Designing a minibinder against a DUF4262 domain-containing protein

The target is a DUF4262 domain-containing protein, or possibly one domain of it, and the binder is a 92-residue minibinder.

Target sequence: MTVTEALRKIKEVLQNDDELIDYCLQRYGRRHRVYLGLDLNAPPEAADYPLIAIGYRSSYAERNLRRFVSSTVTLFVGITYEGQEEDEHGNREYTGVAELEDFATLVRNRVCQIEDLPIEVLGFEPDFPAPYPVWTGRIEISLKSVEQRR

Starting binder: SEEARKRRIARGAVAVLREMKAIAEAYPDNPDMQALAALLQKAIDMLENGEYGFDFDSVDYNAYMADVDDGDVIMDMFMLPVFLKVYMKQLQ

The predicted pose of the binder on its target:
């Protein structure tokens, strides 16, 4: 499976996953969108959220692995969430942070479950500071494959 | 006040623009990226002077970055305009 075919598979799995769709309908009132590829001239707008954008892969290492190719892919995840709580003393919590974490965890778990695609989740980093009410983060994954030289 | 609110939002946009400018400045031998850095500095100067009318929708990032092949740089330049757009909408 080529890296391009793997990226298309990830897009297909994420956009058609019934559990993720139901989660987004319940939590955000709409289905999520999945973008494959990035257009620097068309940044996502509020209507695009909840969003999973399958980002640019890093270059393949011709480094030390003669039989193995690892490709790093970024999944940009984004939501719009207006929840906030303030106590009697003015202490404030913007609950979109927790909502982003829950969304990203569900996405991460789904990509790990793709049977025909060896994916390793390398980590998740929320983007801070984020401009309320937009909350975004990056899930880094590794696509591992065996490149035959013989 | 409305002006204080706008200045707080503008500071957020300026922070994003400074990060984008720093990325472009890391390419001293790329004239397109140097032109992008100068354009971003102009936008920073306008925002710091309370001028919120810079037309970011006209910026062709794909053209400025045509010779950039660093995947991490490309990903940052995808995300940073997302933040910029949120801030600029809040200034309207």
């Amino acid at each position: 499976m080529t890296v391009t075919e793997a990226l298309r598979k990830i897009k297909e799995v994420l956009q058609n996953d019934d559990e993720l769709i139901d989660y987004c309908l319940q939590r955000y009132g709409r289905r999520h969108r999945v973008y494959l590829g990035l257009d620097l001239n068309a940044p996502p707008e509020a209507a695009d959220y909840p969003l999973i954008a399958i980002g640019y892969r890093s270059s393949y290492a011709e480094r030390n692995l003669r039989r193995f190719v690892s490709s790093t892919v970024t999944l940009f995840v984004g939501i719009t969430y207006e929840g906030q709580e303030e106590d009697e003393h003015g202490n404030r919590e913007y609950t979109g942070v927790a909502e982003l974490e829950d969304f990203a965890t569900l996405v991460r778990n789904r990509v790990c479950q793709i049977e025909d695609l060896p994916i390793e989740v390398l980590g998740f980093e929320p983007d801070f500071p984020a401009p309320y009410p937009v909350w975004t983060g990056r899930i880094e994954i590794s696509l591992k494959s065996v490149e035959q030289r013989r | 006040s409305e002006e204080a609110r706008k200045r707080r939002i503008a500071r957020g946009a300026v922070a994003v623009l400074r990060e984008m400018k720093a990325i472009a400045e890391a390419y001293p031998d790329n004239p397109d990226m140097q032109a992008l850095a100068a354009l971003l500095q102009k936008a920073i100067d306008m925002l710091e002077n309370g001028e919120y009318g810079f037309d970011f929708d006209s910026v062709d990032y794909n053209a400025y970055m045509a010779d950039v092949d660093d995947g991490d740089v490309i990903m940052d330049m995808f995300m940073l305009p997302v933040f910029l757009k949120v801030y600029m909408k809040q200034l309207q």

The target's site is a strand surface, including T74, F76, T136 and R138, bordered by loops at L38 to E45 and D127 to P133. The binder meets it mainly with helix 4, joined by helix 3 and a nearby loop. Every structure and binding effect described here is computed, not measured. Each mutant carries edits to the binder and is compared with the baseline, the best design up to that point.

1. N62H changes a helix 3 asparagine that hydrogen bonds to the target's D39 and, through a backbone contact, to its N41. The edit is predicted to be deleterious, and no reliable complex emerges. The rigid histidine ring may be unable to reproduce the amide's bonding geometry.

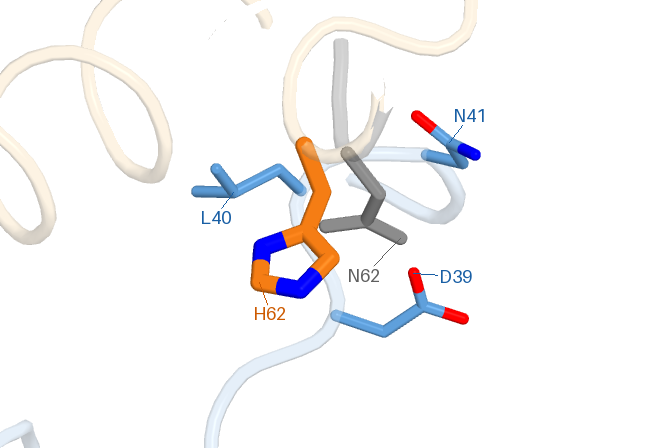
N62H beside target D39, L40 and N41, with the old side chain gray, the new one orange and target residues blue. Only one of the repeated predictions is pictured each time, with dashes for its possible hydrogen bonds; only those that persist from model to model count as bonds in the text.

2. I74Y+M75F alters two neighbors in helix 4: I74 only grazes the target's L40, while M75 rests on its L38 and T74. The mutant ranks worse and cannot be placed with confidence. Two adjacent rings may crowd the surface, but neither edit can be singled out.

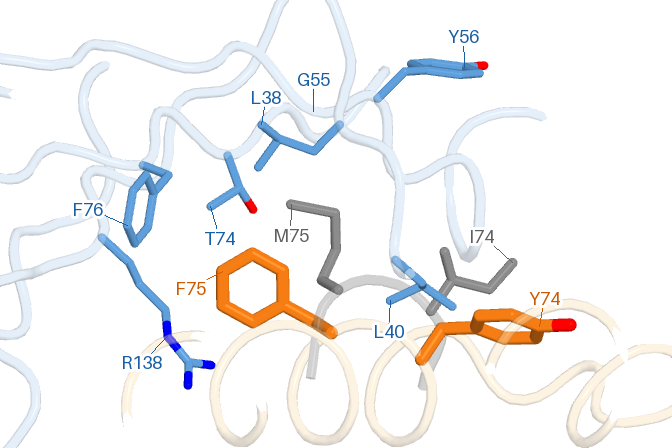
I74Y+M75F with target L38, L40, T74, F76 and R138.

3. F83W replaces a helix 4 phenylalanine lying against the target's D127 and P131. The predicted effect is deleterious, and the binding mode becomes uncertain. The larger indole may not fit beside this loop.

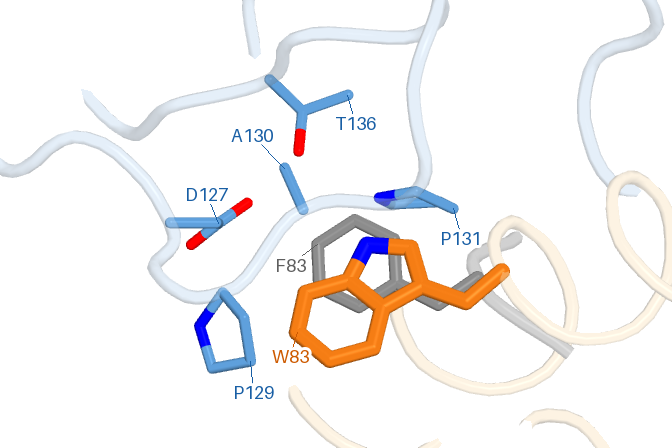
F83W with target D127, P129, A130, P131 and T136.

4. F83H changes the same phenylalanine next to target D127 and P131. This edit is predicted to be beneficial and enters the baseline. Histidine keeps both contacts, reaches the target's A130 and hydrogen bonds to its T136. A spot bordered by an aspartate and a threonine probably suits a side chain that is both polar and no bulkier than the original.

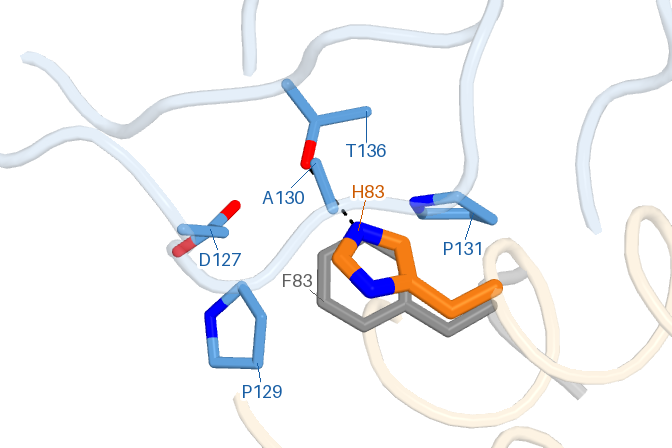
F83H with target D127, P129, A130, P131 and T136.

5. M75F, now alone, replaces a methionine touching the target's L38, T74 and R138. The mutant ranks worse. The ring retains these partners and adds target F76, so the contacts do not explain the result.

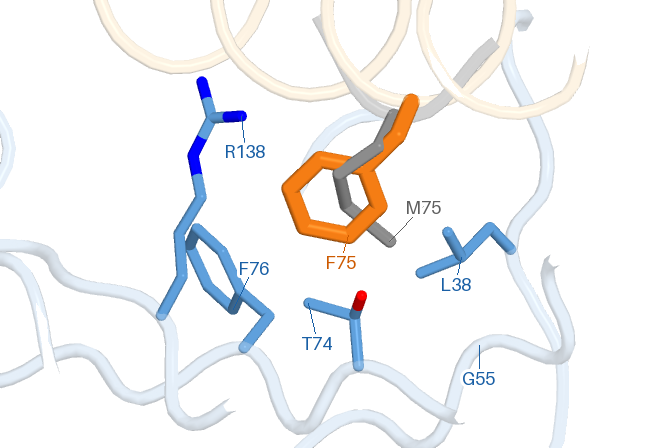
M75F with target L38, T74, F76 and R138.

6. Y61P alters a helix 3 tyrosine that leans on the target's L40 and shares a backbone hydrogen bond with its N41. The prediction is deleterious. Proline touches both residues, but that bond disappears, as do the bonds from binder D60 and N62 to target N41 and D39. With no backbone NH and little flexibility, proline probably disturbs this whole network.

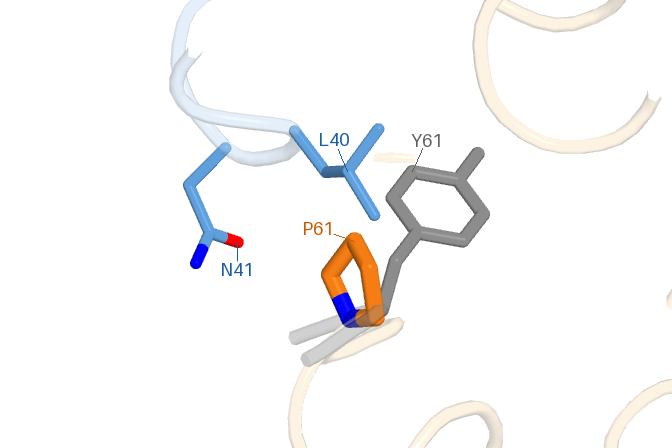
Y61P with target L40 and N41.

7. M79R+H83K changes two residues a turn apart in helix 4. M79 contacts the target's F76 and D127, and H83 contacts its D127, A130, P131 and T136. The mutant ranks far better and becomes the baseline. Both new side chains form salt bridges with target D127, and K83 trades the hydrogen bond to T136 for one to the backbone of target P129. Pairing with the aspartate likely outweighs R79's closeness to the target's positive R138, although the edits' separate shares are unknown.

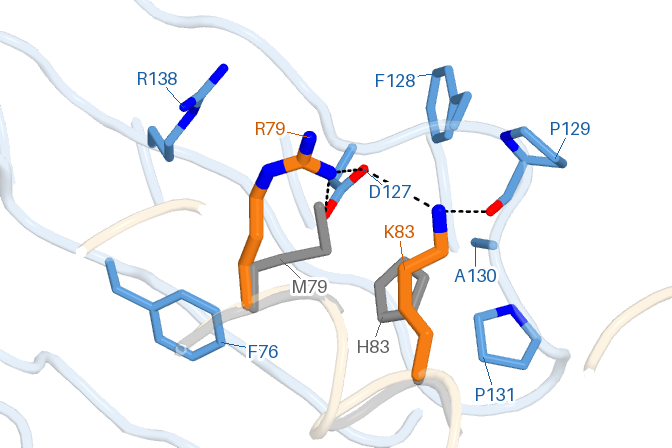
M79R+H83K with target F76, D127, P129, P131 and R138.

8. K89I replaces a lysine late in helix 4 that makes only glancing contact with the target's E45. It is predicted to be strongly deleterious, leaving no dependable model of the complex. So marginal a contact does not account for an effect this large, though a hydrophobic side chain may be ill suited to this charged edge.

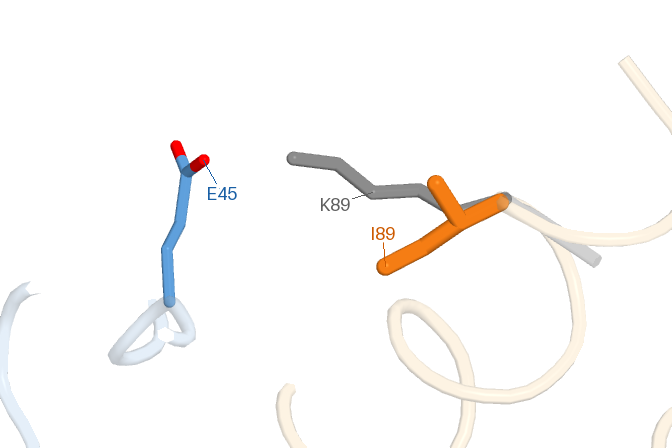
K89I with target E45.

9. D72E+F78E edits two helix 4 positions. D72 forms a salt bridge with the target's R57 and sits near its E140, while F78 nestles among its L38, D39, L40, P44, A53 and F76. The mutant ranks far worse, with no trustworthy placement. Putting a charge into the largely hydrophobic pocket around position 78 is the likelier cause, but this pair cannot establish that.

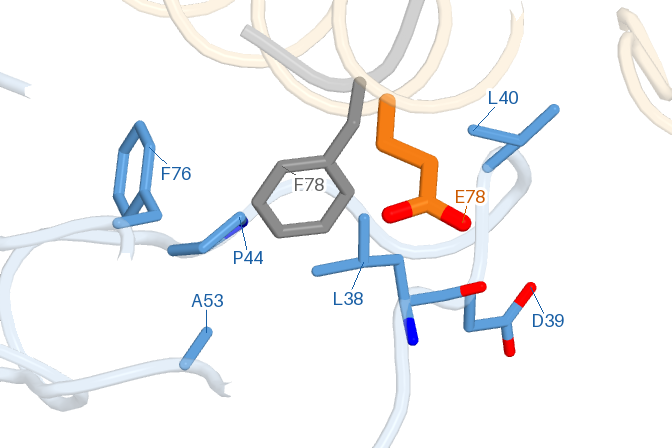
The F78E edit with target L38, D39, L40, P44, A53 and F76.

10. F78Y adds a hydroxyl to the ring in that pocket. The edit is predicted to be deleterious. Tyrosine keeps target L38, L40 and F76 but loses D39, P44 and A53, and binder M65 slips off target L40. The pocket seems closely matched to the shape of phenylalanine.

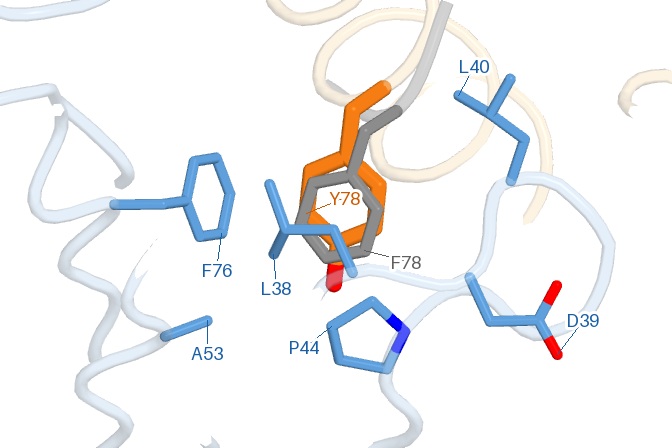
F78Y with target L38, D39, L40, P44, A53 and F76.

11. K89E reverses the charge of the lysine that brushes the target's E45. The predicted effect is neutral, and the baseline stands. The new glutamate lies near E45 with no evident penalty, which suggests that positive charge here matters little and that its loss alone does not explain K89I.

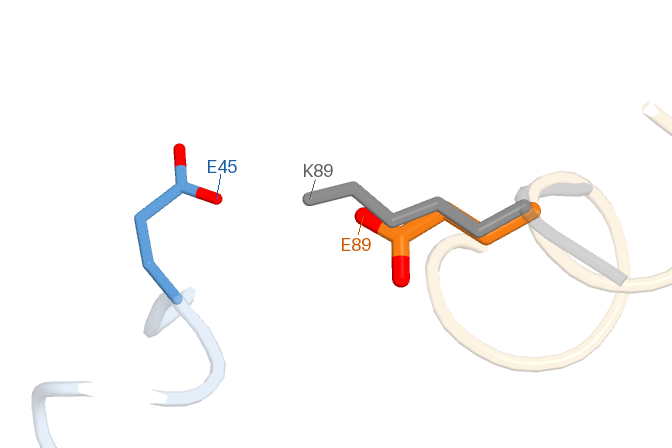
K89E with target E45.

12. F78M+K89R changes both the pocket phenylalanine and the lysine beside target E45. This mutant ranks far worse. R89 gains a salt bridge to E45, but M78 holds only the target's L38 and L40, and binder M65, M75 and R79 each lose a packing partner. A poorly filled pocket probably costs more than a peripheral salt bridge returns, though neither edit is tested alone.

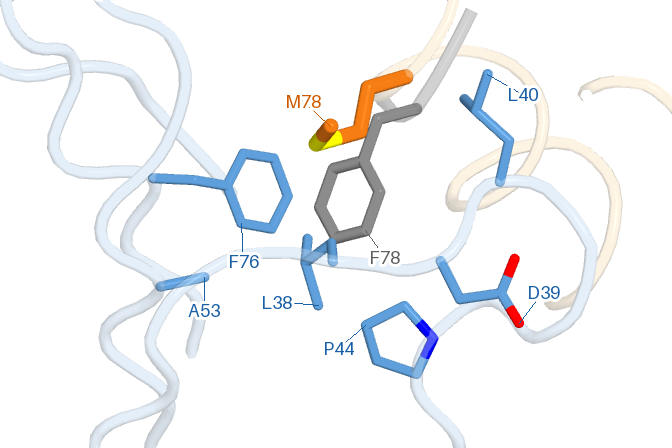
The F78M edit with target L38, D39, L40, P44, A53 and F76.

13. M75F is made again, on the baseline carrying R79 and K83, where the methionine touches the target's L38, T74 and F76. Here it is predicted to be beneficial and is carried forward. The ring gives up L38 and lies against target T74, F76 and R138. These contacts hardly explain the reversal from mutant 5, but the backgrounds differ only at positions 79 and 83, so the edit's value appears to depend on them.

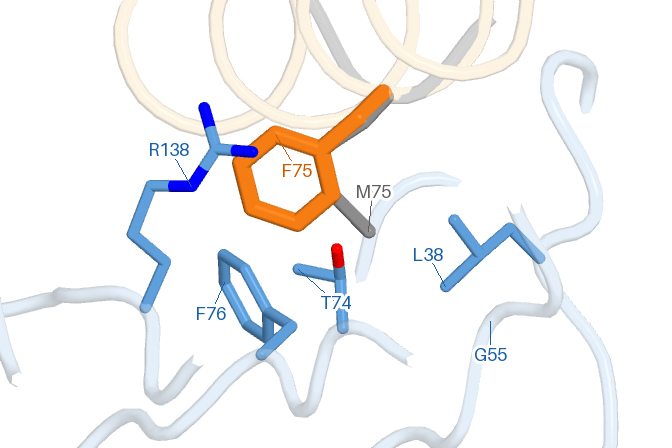
M75F with target L38, T74, F76 and R138.

14. N62Q+F78L alters the asparagine bonded to target D39 and N41, along with the phenylalanine now touching target L38, D39, L40, P44 and F76. The pair ranks worse. Glutamine preserves the hydrogen bonds, whereas leucine loses D39 and P44, and binder M65 again leaves target L40. This points toward an underfilled pocket without clearing N62Q.

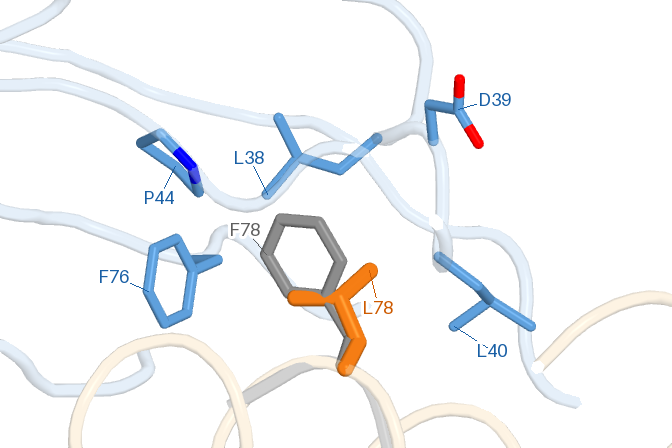
The F78L edit with target L38, D39, L40, P44 and F76.

15. F78W enlarges the ring in the same pocket. A deleterious effect is predicted. Tryptophan keeps the target's L38 and L40 and reaches A53, but loses D39, P44 and F76. The indole apparently seats differently, so fit seems to count for more than size.

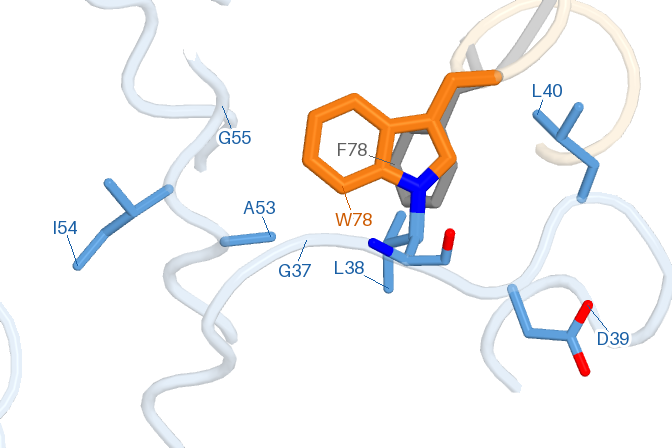
F78W with target L38, D39, L40 and A53.

16. D72E lengthens an aspartate that now pairs with the target's R57 and R138, close to its E140. The mutant ranks about the same, so D72 stays. Glutamate keeps both salt bridges, suggesting that these flexible arginines accept either length. This strengthens the suspicion of F78E in mutant 9, although the background has since changed.

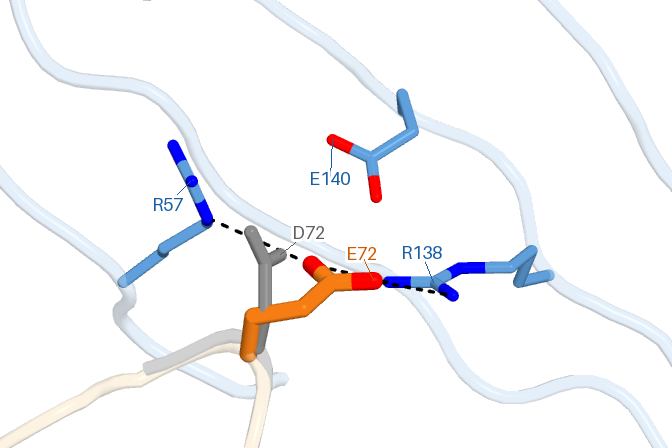
D72E with target R57, R138 and E140.

17. D60L+M77W replaces a loop aspartate that hydrogen bonds to the target's N41 and a helix 4 methionine at the fringe of its L40. The combination is predicted to be strongly deleterious, and its position on the target is unresolved. Leucine has no side-chain hydrogen bonding group and tryptophan may crowd the target's loop, so either could be responsible.

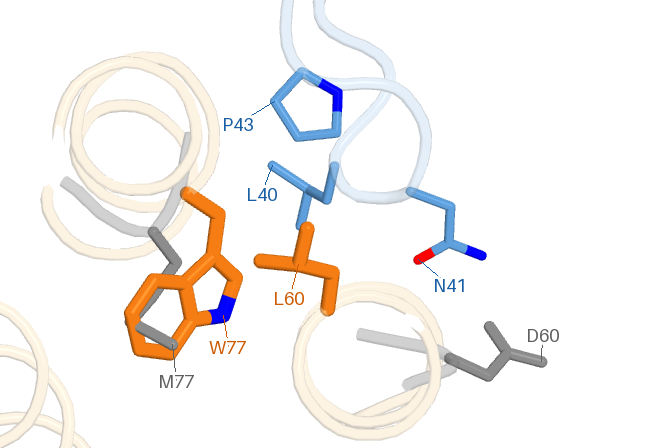
D60L+M77W with target L40, N41 and P43.

The best design is mutant 13, which differs from the start by M75F+M79R+F83K. It ranks far better than the starting binder, and its interface is modelled with confidence.

Final binder: SEEARKRRIARGAVAVLREMKAIAEAYPDNPDMQALAALLQKAIDMLENGEYGFDFDSVDYNAYMADVDDGDVIFDMFRLPVKLKVYMKQLQ

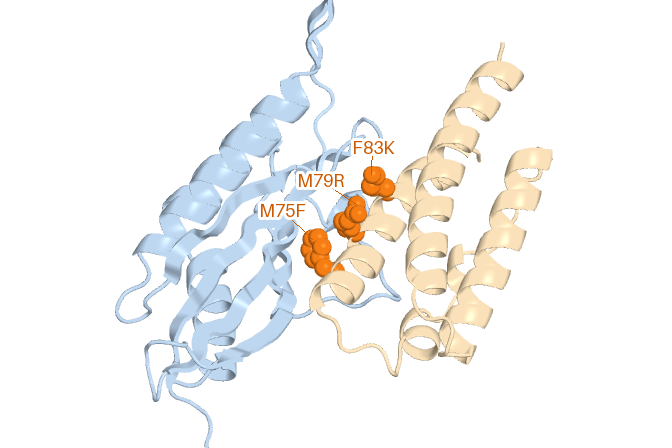
The final complex, with the target pale blue, the binder pale orange and the side chains that differ from the start as orange spheres.

For this target, the predictions favor phenylalanine at binder position 78, set among the target's L38, L40, P44 and F76, and the positive pair R79 and K83 facing its D127. With that pair present, they also favor phenylalanine at 75, and either acidic residue serves at 72, opposite target R57 and R138. They support keeping the binder's D60, Y61 and N62 hydrogen bonded to the target's D39 and N41. The binder's V82, V86 and Y87, against the target's proline-rich loops, and K85, paired with its E45, complete the modelled interface but are never varied.

The predictions disfavor every replacement tried at 78, whether alone or in a pair, as well as proline at 61, histidine at 62 and tryptophan at 83. Position 89 tolerates either charge but not isoleucine. The combinations I74Y+M75F and D60L+M77W, each placing a large ring near target L40, are also disfavored.